# Editing a minibinder against a DUF4174 protein

The target was a DUF4174 domain-containing protein from Rhodobacterales.

Target sequence: MALGLAGSAAAADGRLFLPLAPERENLEAFRWSAQPVLVFAPDESDARYTVQIDALKSAERGLAERDIVVLTDTDPDAKGRLRAGLAVEGFDVLLVGKDGGVKLRQSTPLSVDELFSAIDAMPMRRREMAD

Starting minibinder: SKWRKKALKKLKKLLKKAKKKDSKDGKRMKAFLKEAIELLEENPDLTRKEARIDLRIIKIQALVVIEEDDEEVEKIMEEFYELVKEMEEEEDDD

The predicted pose of the binder on its target:
């Protein structure tokens, strides 16, 4: 259904959604460059995971404008280092700011409005909000 | 358009630098740069604002995938980031 829209905003096809590598121990690569949203779930069919991913995909343009990347871990058996270090149980979603600090964390899906409001209130986002 | 020609020139220069790298990260950076070039060449109707968004997506994907083991690849990535940043700040010359 994306006929005739090649390379446009309609190419928001989940490109900002990438697996969280189990061996990744920290998010230092992202400091001052991106804002990771970590989404943990017990598997890909978890209802809260599906709701979370669908909501974020509907707003992918807004994610890109805010330098958000969504990093997913749906495999507890891989024993991912960040999963262990954050003591994740079941579904969990976190927003990590550009300063590396956890800004939001909850065990239920985070709405796009909550996500964008939290980011847009940060001092470092003021220049981008003046658009 | 002038913005497209300028961006393509810079992307192709970066691609030449990445082609000199035989490392795993060098090959990955090359792929991301090719994707950026194809985006601009294959989508003539893409506005500067739309291109900026798509190029930010490619930049962010590179941040996730590239492991930063290669200093020269890191320099290429920094130049790519600066190109995307410049597109946000340039006056419209369409």
């Amino acid at each position: 259904m994306a006929l005739g829209l090649a390379g446009s905003a309609a190419a928001a096809d989940g490109r900002l959604f990438l697996p969280l590598a189990p061996e990744r121990e920290n998010l230092e690569a992202f400091r001052w460059s991106a804002q990771p949203v970590l989404v943990f779930a017990p598997d890909e069919s978890d209802a809260r995971y599906t709701v979370q991913i669908d909501a974020l995909k509907s707003a992918e343009r807004g994610l890109a404008e805010r330098d958000i990347v969504v990093l997913t871990d749906t495999d507890p058996d891989a024993k991912g280092r960040l999963r262990a270090g954050l003591a994740v149980e079941g579904f969990d979603v976190l927003l990590v700011g550009k300063d590396g600090g956890v800004k939001l964390r909850q065990s239920t899906p985070l709405s796009v409005d909550e996500l964008f409001s939290a980011i847009d209130a940060m001092p470092m986002r003021r220049r981008e909000m003046a658009d | 358009s002038k913005w497209r020609k300028k961006a393509l020139k810079k992307l192709k220069k970066l691609l030449k630098k990445a082609k000199k790298k035989d490392s795993k990260d060098g090959k990955r950076m090359k792929a991301f740069l090719k994707e950026a070039i194809e985006l601009l060449e294959e989508n003539p109707d893409l506005t500067r604002k739309e291109a900026r968004i798509d190029l930010r997506i490619i930049k962010i994907q590179a941040l996730v995938v590239i492991e930063e083991d290669d200093e020269e690849v890191e320099k290429i990535m920094e130049e790519f980031y600066e190109l995307v940043k410049e597109m946000e700040e340039e006056e419209d010359d369409d």

All the structures and binding effects here were computed, and experiments would be needed to confirm them.

## Leu63→Ala

We began in the binder's third helix, where Leu63 rested against the target's Phe30 and Ser33. Shortening it to alanine brought a large predicted loss against the starting design, our first reference. The candidate could not be placed reliably on the target, probably because a methyl group left too much of Phe30 uncovered.

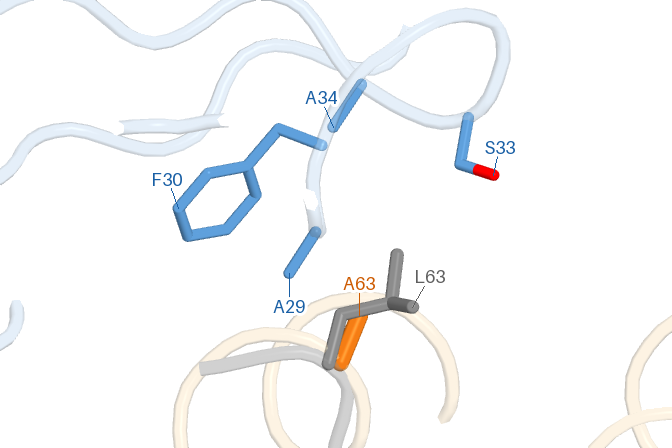
Leu63→Ala near the target's Phe30 and Ser33, with the old side chain gray, the new one orange and target residues blue. Dashes in these pictures mark polar contacts in a single prediction; the text counts only contacts that most of the models share.

## Gln61→Glu and Leu63→Gln

Next, Leu63 became glutamine, while Gln61, which hydrogen-bonded to the backbone of the target's Arg15, became glutamate. This candidate scored far below the reference and had no dependable binding position. A polar amide may have suited Phe30 poorly, and glutamate cannot donate a hydrogen bond as glutamine does, but either edit could have been responsible.

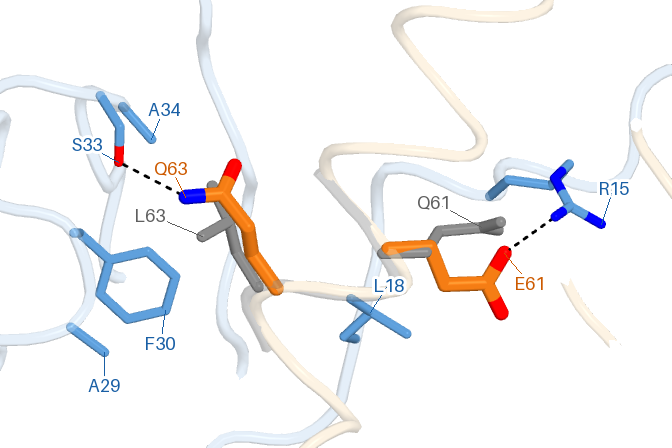
Gln61→Glu and Leu63→Gln with the target's Arg15, Phe30 and Ser33.

## Ile57→Asn

The binder's Ile57 lay against the target's Arg15, Leu16 and Ala64. Asparagine here gave a large predicted loss, and the arrangement of the complex became uncertain. That patch likely needed a nonpolar partner, since burying an amide is costly without hydrogen bonds to repay it.

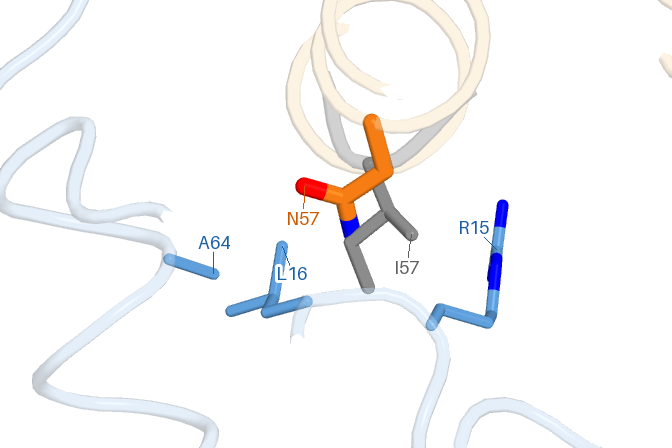
Ile57→Asn beside the target's Arg15, Leu16 and Ala64.

## Tyr81→Asn

Over in the binder's fourth helix, Tyr81 had no lasting contact with the target. Replacing it with asparagine produced a large predicted gain, and this candidate became the reference.

Asn81 hydrogen-bonded to the target's Ser33, so a small polar group apparently fitted that loop better than a bulky ring. The gain came even though the binder's Glu35, Arg56 and Val64 gave up their respective contacts with the target's Arg15, Ala64 and Leu71.

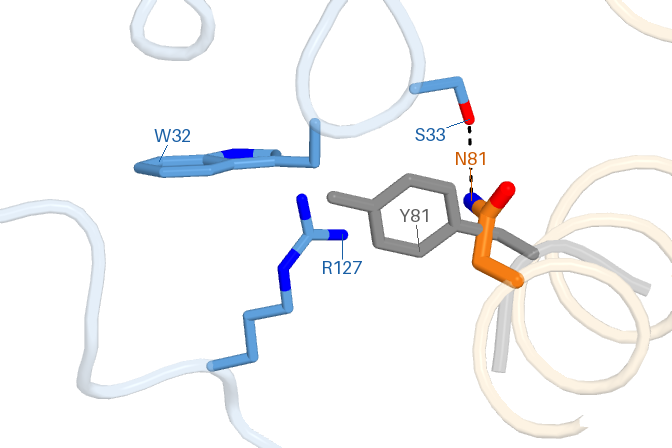
Tyr81→Asn near the target's Trp32, Ser33 and Arg127.

## Arg56→Lys, Lys59→Ile and Lys85→Glu

The binder's Arg56 and Lys59 both formed salt bridges with the target's Asp67, and Lys59 also hydrogen-bonded to the Ser33 backbone. Lys85, in the fourth helix, was unengaged. Editing all three led to a predicted loss.

The binder shifted. Lys56 kept its bridge, but Ile59 held nothing, Glu85 sat near the like charge of Asp67, and Leu63 left Ser33. Despite new bridges elsewhere, trading positive charge for negative around Asp67 was a plausible cause.

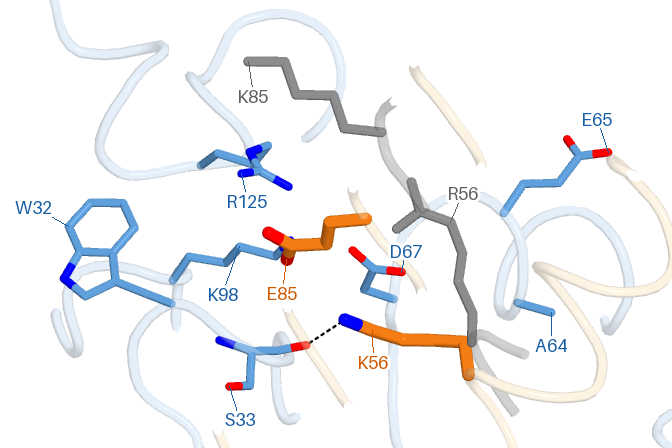
Arg56→Lys and Lys85→Glu around the target's Ser33, Asp67 and Lys98.

## Asp54→Glu, Arg56→Lys and Ile58→Leu

All three edits were conservative and lay in the third helix. Asp54 only grazed the target's Arg15, Arg56 bridged to Asp67, and Ile58 had no regular partner. The candidate scored above the reference, and all three edits were carried forward.

Glu54 formed a salt bridge with Arg15, perhaps thanks to its extra reach. Lys56 lay against Asp67, kept that bridge and hydrogen-bonded to the backbone of the target's Glu65, which also paired with the binder's Arg52. Leu58 stayed unengaged. This candidate alone could not apportion the credit.

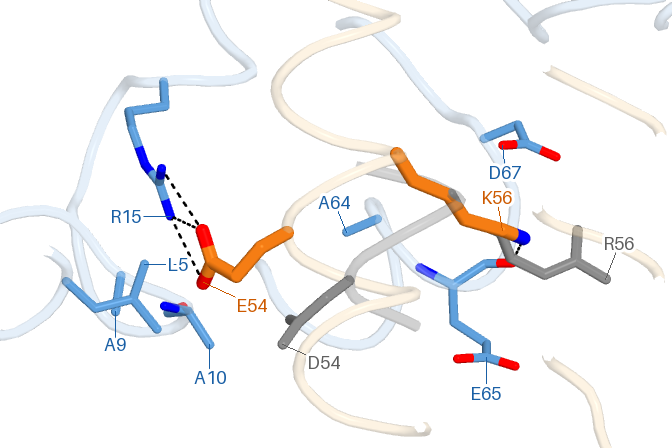
Asp54→Glu and Arg56→Lys facing the target's Arg15, Glu65 and Asp67.

## Leu39→Val and Leu63→Met

Leu39, in the binder's second helix, made no consistent target contact, while Leu63 still met Phe30 and Ser33. The predicted loss from this pair of edits was large.

Met63 kept both contacts and added the target's Ala34, but Lys56 no longer nestled against Asp67, nor Lys59 against Ser33. Methionine may have disturbed its neighbors, or Val39, still away from the target, may have weakened the binder's fold.

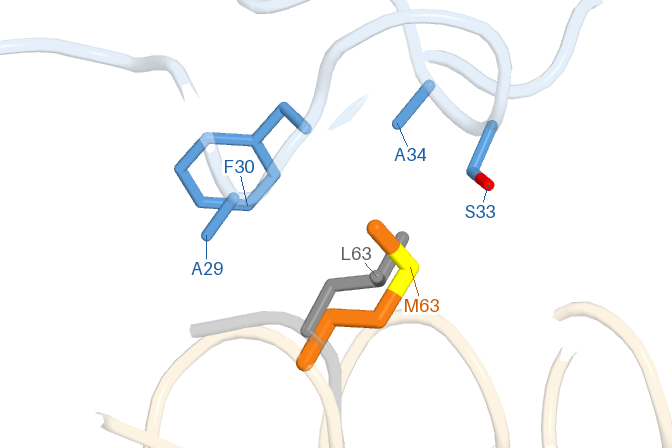
Leu63→Met beside the target's Phe30, Ser33 and Ala34.

## Glu68→Ile

Glu68 sat in a binder loop, against the target's Glu28 and Ala29. With isoleucine there, the prediction was essentially unchanged, and we kept the reference. Ile68 only brushed Ala29, while the binder's Glu78 and Glu82 gained bridges to the target's Arg126 and Arg127. Either these changes offset each other or they mattered little.

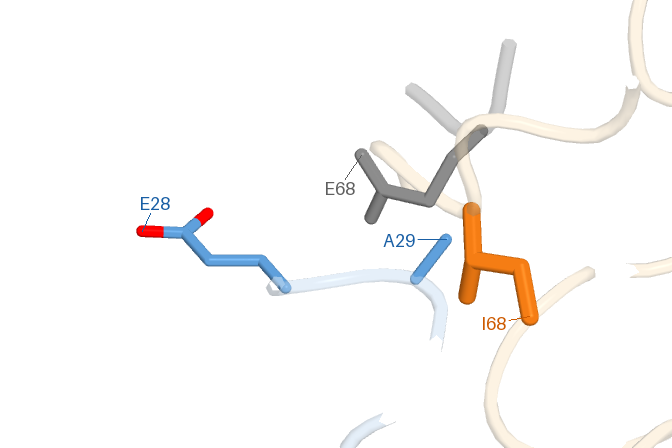
Glu68→Ile next to the target's Glu28 and Ala29.

## Asn43→Ala, Glu54→Val and Ile60→Asn

Asn43 was a loop residue without a target partner. Glu54 held the bridge to Arg15, and Ile60 lay among the target's Leu16, Ala34, Asp67 and Val69. This candidate scored far below the reference, with no trustworthy placement. Removing the bridge and putting an amide on a mostly nonpolar patch could each have hurt.

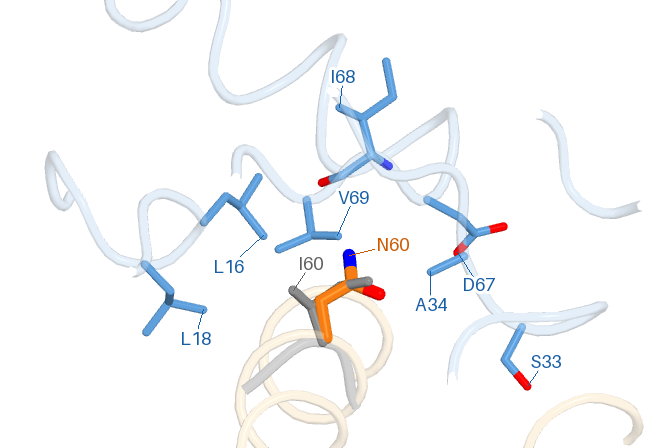
Ile60→Asn among the target's Leu16, Ala34, Asp67 and Val69.

## Glu54→Met, Val64→Ser and Glu68→Phe

Alongside Glu54, paired with Arg15, and Glu68, touching Glu28 and Ala29, this candidate changed the binder's Val64. That valine covered the target's Leu18 and Phe30, and its backbone hydrogen-bonded to Arg24. The result was a predicted loss.

Met54 found no partner, Ser64 only skimmed the valine's former neighbors, and Phe68 leaned on Ala29. Smaller changes occurred elsewhere, but the missing bridge and thinner nonpolar cover seemed the likeliest costs.

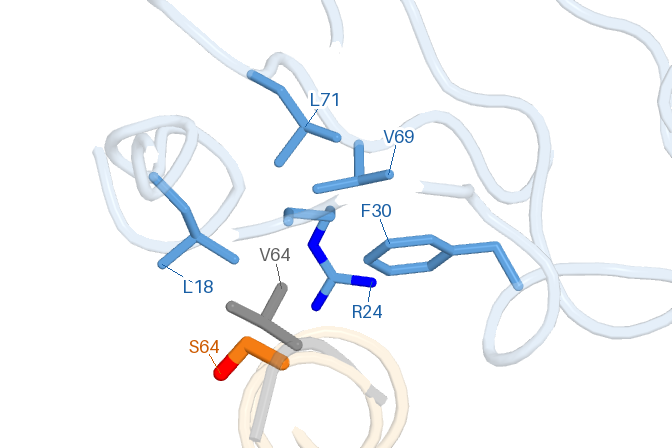
Val64→Ser near the target's Leu18, Arg24 and Phe30.

## Glu78→Ala

In the fourth helix, Glu78 just reached the target's Arg126. The alanine candidate scored about level with the reference and was not kept. Ala78 was out of contact, and Gln61 lost its hydrogen bond to the Arg15 backbone, suggesting that neither interaction was essential here.

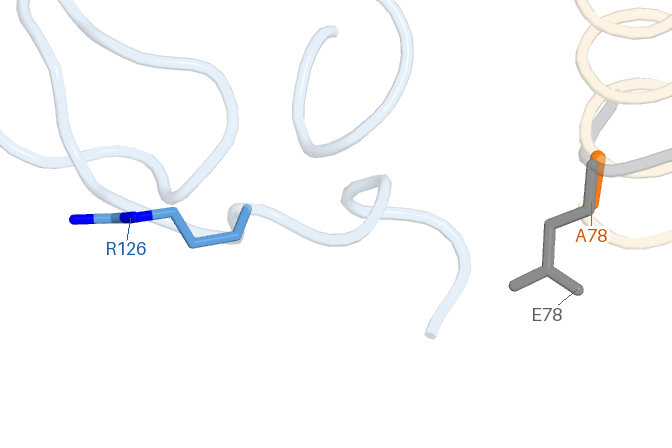
Glu78→Ala opposite the target's Arg126.

## Glu54→Met and Leu63→Tyr

These edits replaced both the binder's partner for Arg15 and the leucine against Phe30 and Ser33. A large predicted loss followed, and no binding position was convincing. Tyrosine may have been too bulky for the site, although the removal of Glu54's charge clouded that reading.

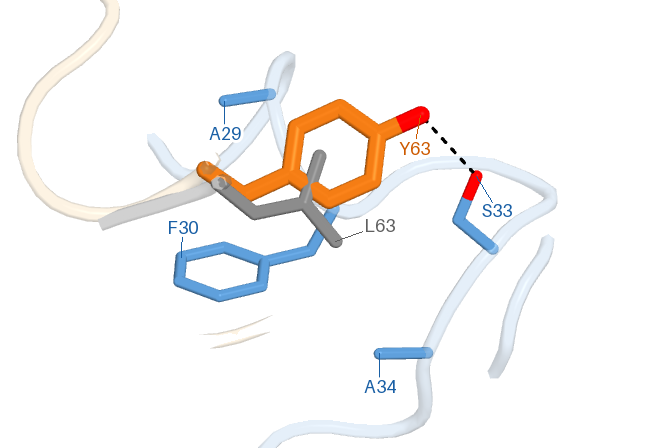
Leu63→Tyr beside the target's Phe30, Ser33 and Ala34.

## Ile60→Ser

Now Ile60 was edited alone, at its seat among the target's Leu16, Ala34, Asp67 and Val69. Serine made no appreciable predicted difference, so the reference stood. Ser60 retained only Val69, and the contacts did not explain why that cost so little. The result also cautioned against blaming position 60 for the earlier loss involving asparagine.

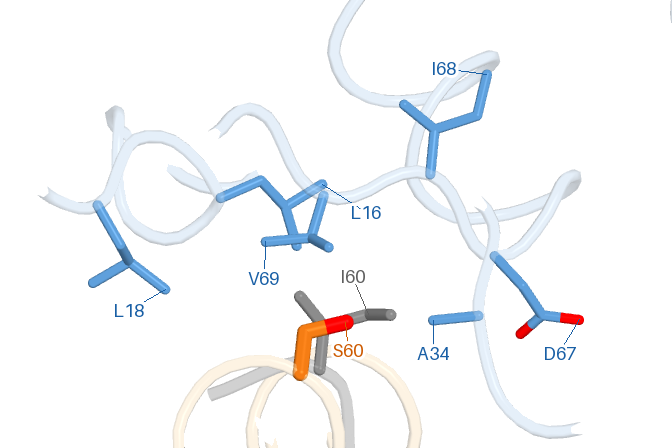
Ile60→Ser among the target's Leu16, Ala34, Asp67 and Val69.

## Leu39→Tyr and Ile57→Val

Leu39 was clear of the target, whereas Ile57 touched Arg15, Leu16 and Ala64. This candidate scored much like the reference, which stayed in place. Tyr39 made no lasting contact, and Gln61's backbone bond dropped out again. Val57 let go of Ala64 but kept Arg15 and Leu16, apparently preserving the nonpolar fit that asparagine had lacked.

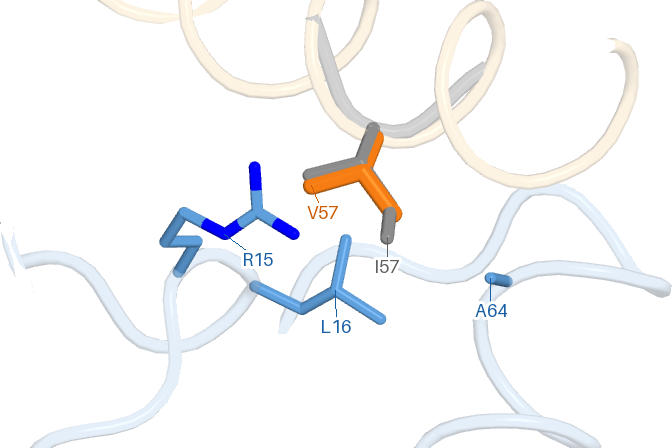
Ile57→Val beside the target's Arg15, Leu16 and Ala64.

## Glu54→Leu

Here the glutamate bridging to the target's Arg15 was replaced on its own. Leucine scored far below the reference. It settled against the target's Ala9, while Ile60 lost touch with Asp67. A small nonpolar contact seemed a poor substitute for the charge pair.

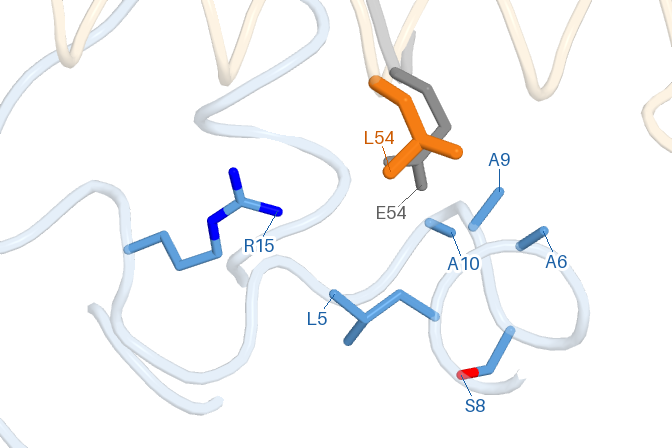
Glu54→Leu near the target's Ala9 and Arg15.

## Leu46→Val and Glu54→Pro

Leu46, in a binder loop, had no regular target contact, and Glu54 was again starting from its bridge to Arg15. Together the edits gave a predicted loss.

Pro54 lay against the target's Leu5, which Val46 grazed. The binder shifted, gaining some contacts but losing others, including Asn81's bond to Ser33. Proline removed the charge and may also have distorted the third helix.

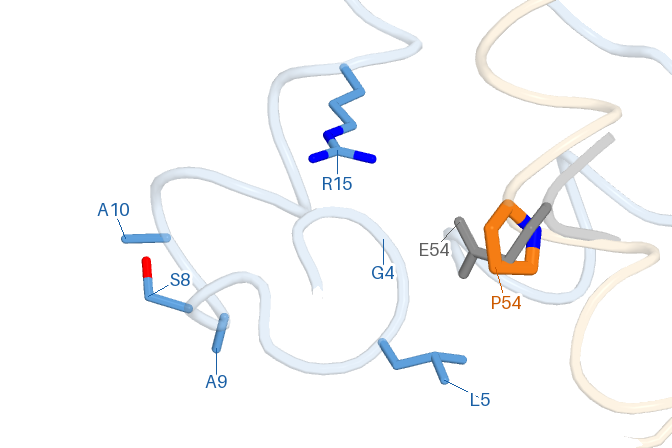
Glu54→Pro near the target's Leu5 and Arg15.

## Glu54→Asp

This edit kept the negative charge facing the target's Arg15 but shortened the side chain to the original aspartate. The predicted loss was large. Asp54 still formed the bridge, so the contacts alone did not account for it. Glutamate's length may have allowed better geometry, and the reversal suggested that Asp54→Glu had contributed to the earlier gain.

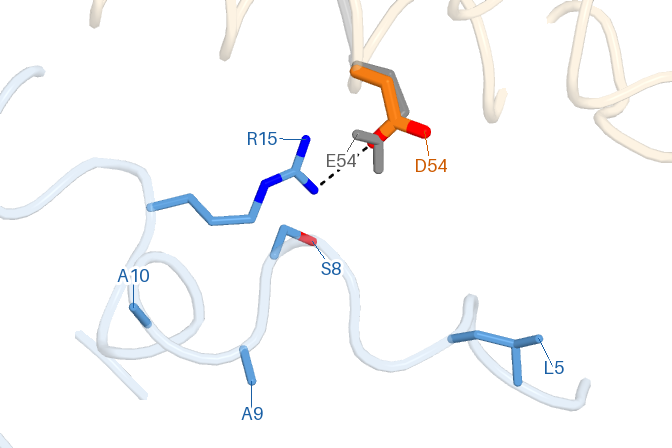
Glu54→Asp with the target's Ala9 and Arg15.

## Glu50→Asp and Val65→Lys

Neither Glu50 nor Val65, near opposite ends of the binder's third helix, engaged the target consistently. Editing both yielded a predicted gain and a new reference.

Asp50 formed a salt bridge with the target's Arg61, while Lys65 remained free. The bridge was the natural explanation, though neither edit was tried alone.

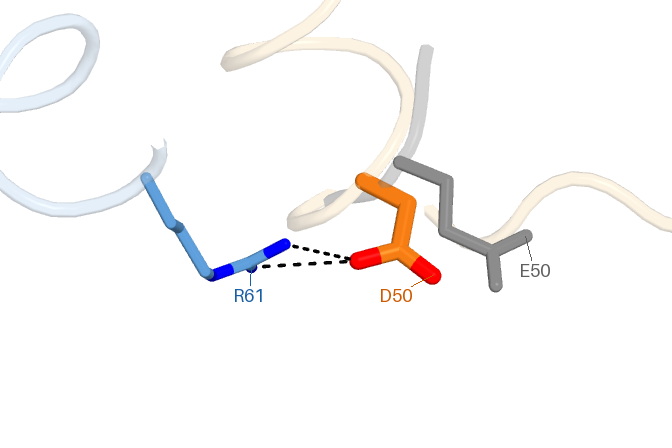
Glu50→Asp facing the target's Arg61.

## Asp50→Asn, Ile60→Glu and Gln61→Asn

Asp50 held that new bridge, Ile60 touched the target's Leu16, Ala34 and Val69, and Gln61 bonded to the Arg15 backbone. With all three replaced, the candidate scored far below the reference and could not be positioned with confidence. Neutralizing Asp50, placing an acid near the target's Asp67 and shortening Gln61 were all possible causes.

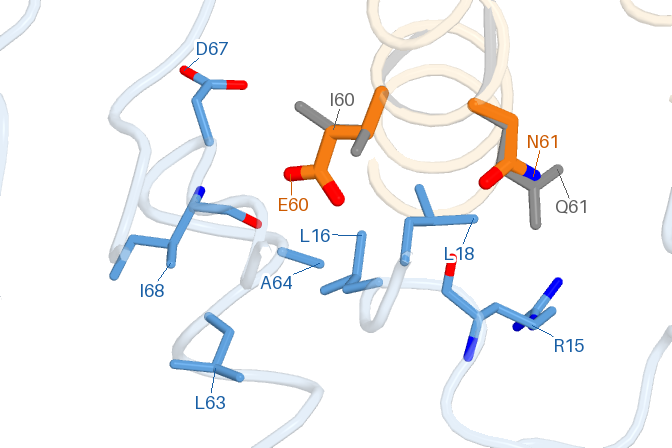
Ile60→Glu and Gln61→Asn near the target's Arg15, Leu16 and Asp67.

## The resulting design

The best design overall carried Glu50→Asp, Asp54→Glu, Arg56→Lys, Ile58→Leu, Val65→Lys and Tyr81→Asn. It showed a large predicted gain over the start, with a confidently modelled interface.

Final sequence: SKWRKKALKKLKKLLKKAKKKDSKDGKRMKAFLKEAIELLEENPDLTRKDARIELKILKIQALVKIEEDDEEVEKIMEEFNELVKEMEEEEDDD

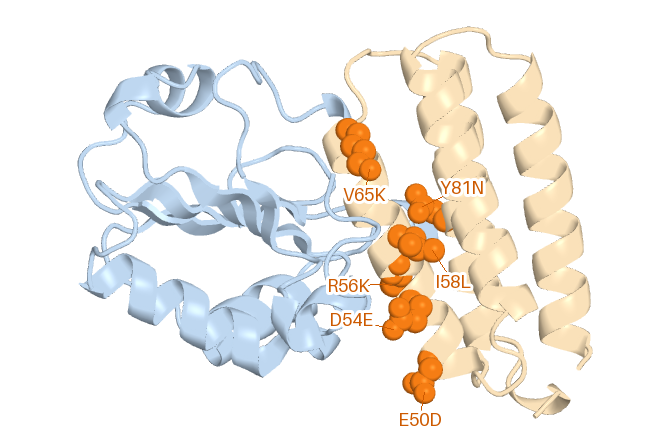
The whole final complex, with the target pale blue, the binder pale orange and side chains that differ from the start shown as orange spheres.

## What this target wants from a binder

The predictions favored a binder whose third helix laid nonpolar side chains across the target's Leu16, Leu18, Phe30 and Val69. Position 63 did best as leucine: alanine alone gave a large predicted loss, as did every combination containing glutamine, methionine or tyrosine there. Position 57 accepted isoleucine or valine, but not asparagine. Valine appeared to suit position 64, and position 60 tolerated serine despite isoleucine's broad contacts.

Around that patch, the predictions favored matched charges. The firmest case was binder Glu54 opposite target Arg15, where every replacement candidate scored lower, even with aspartate. Less directly supported were Asp50 opposite Arg61, Arg52 opposite Glu65, and Lys56 and Lys59 opposite Asp67. In the fourth helix, asparagine at position 81, bonded to the target's Ser33, was strongly preferred to tyrosine, while Glu78 and the loop residue Glu68 seemed replaceable.

The changes to avoid, on these predictions, were resizing Leu63, putting a polar amide at position 57, shortening or neutralizing Glu54 and, more tentatively, bringing negative charge near the target's Asp67.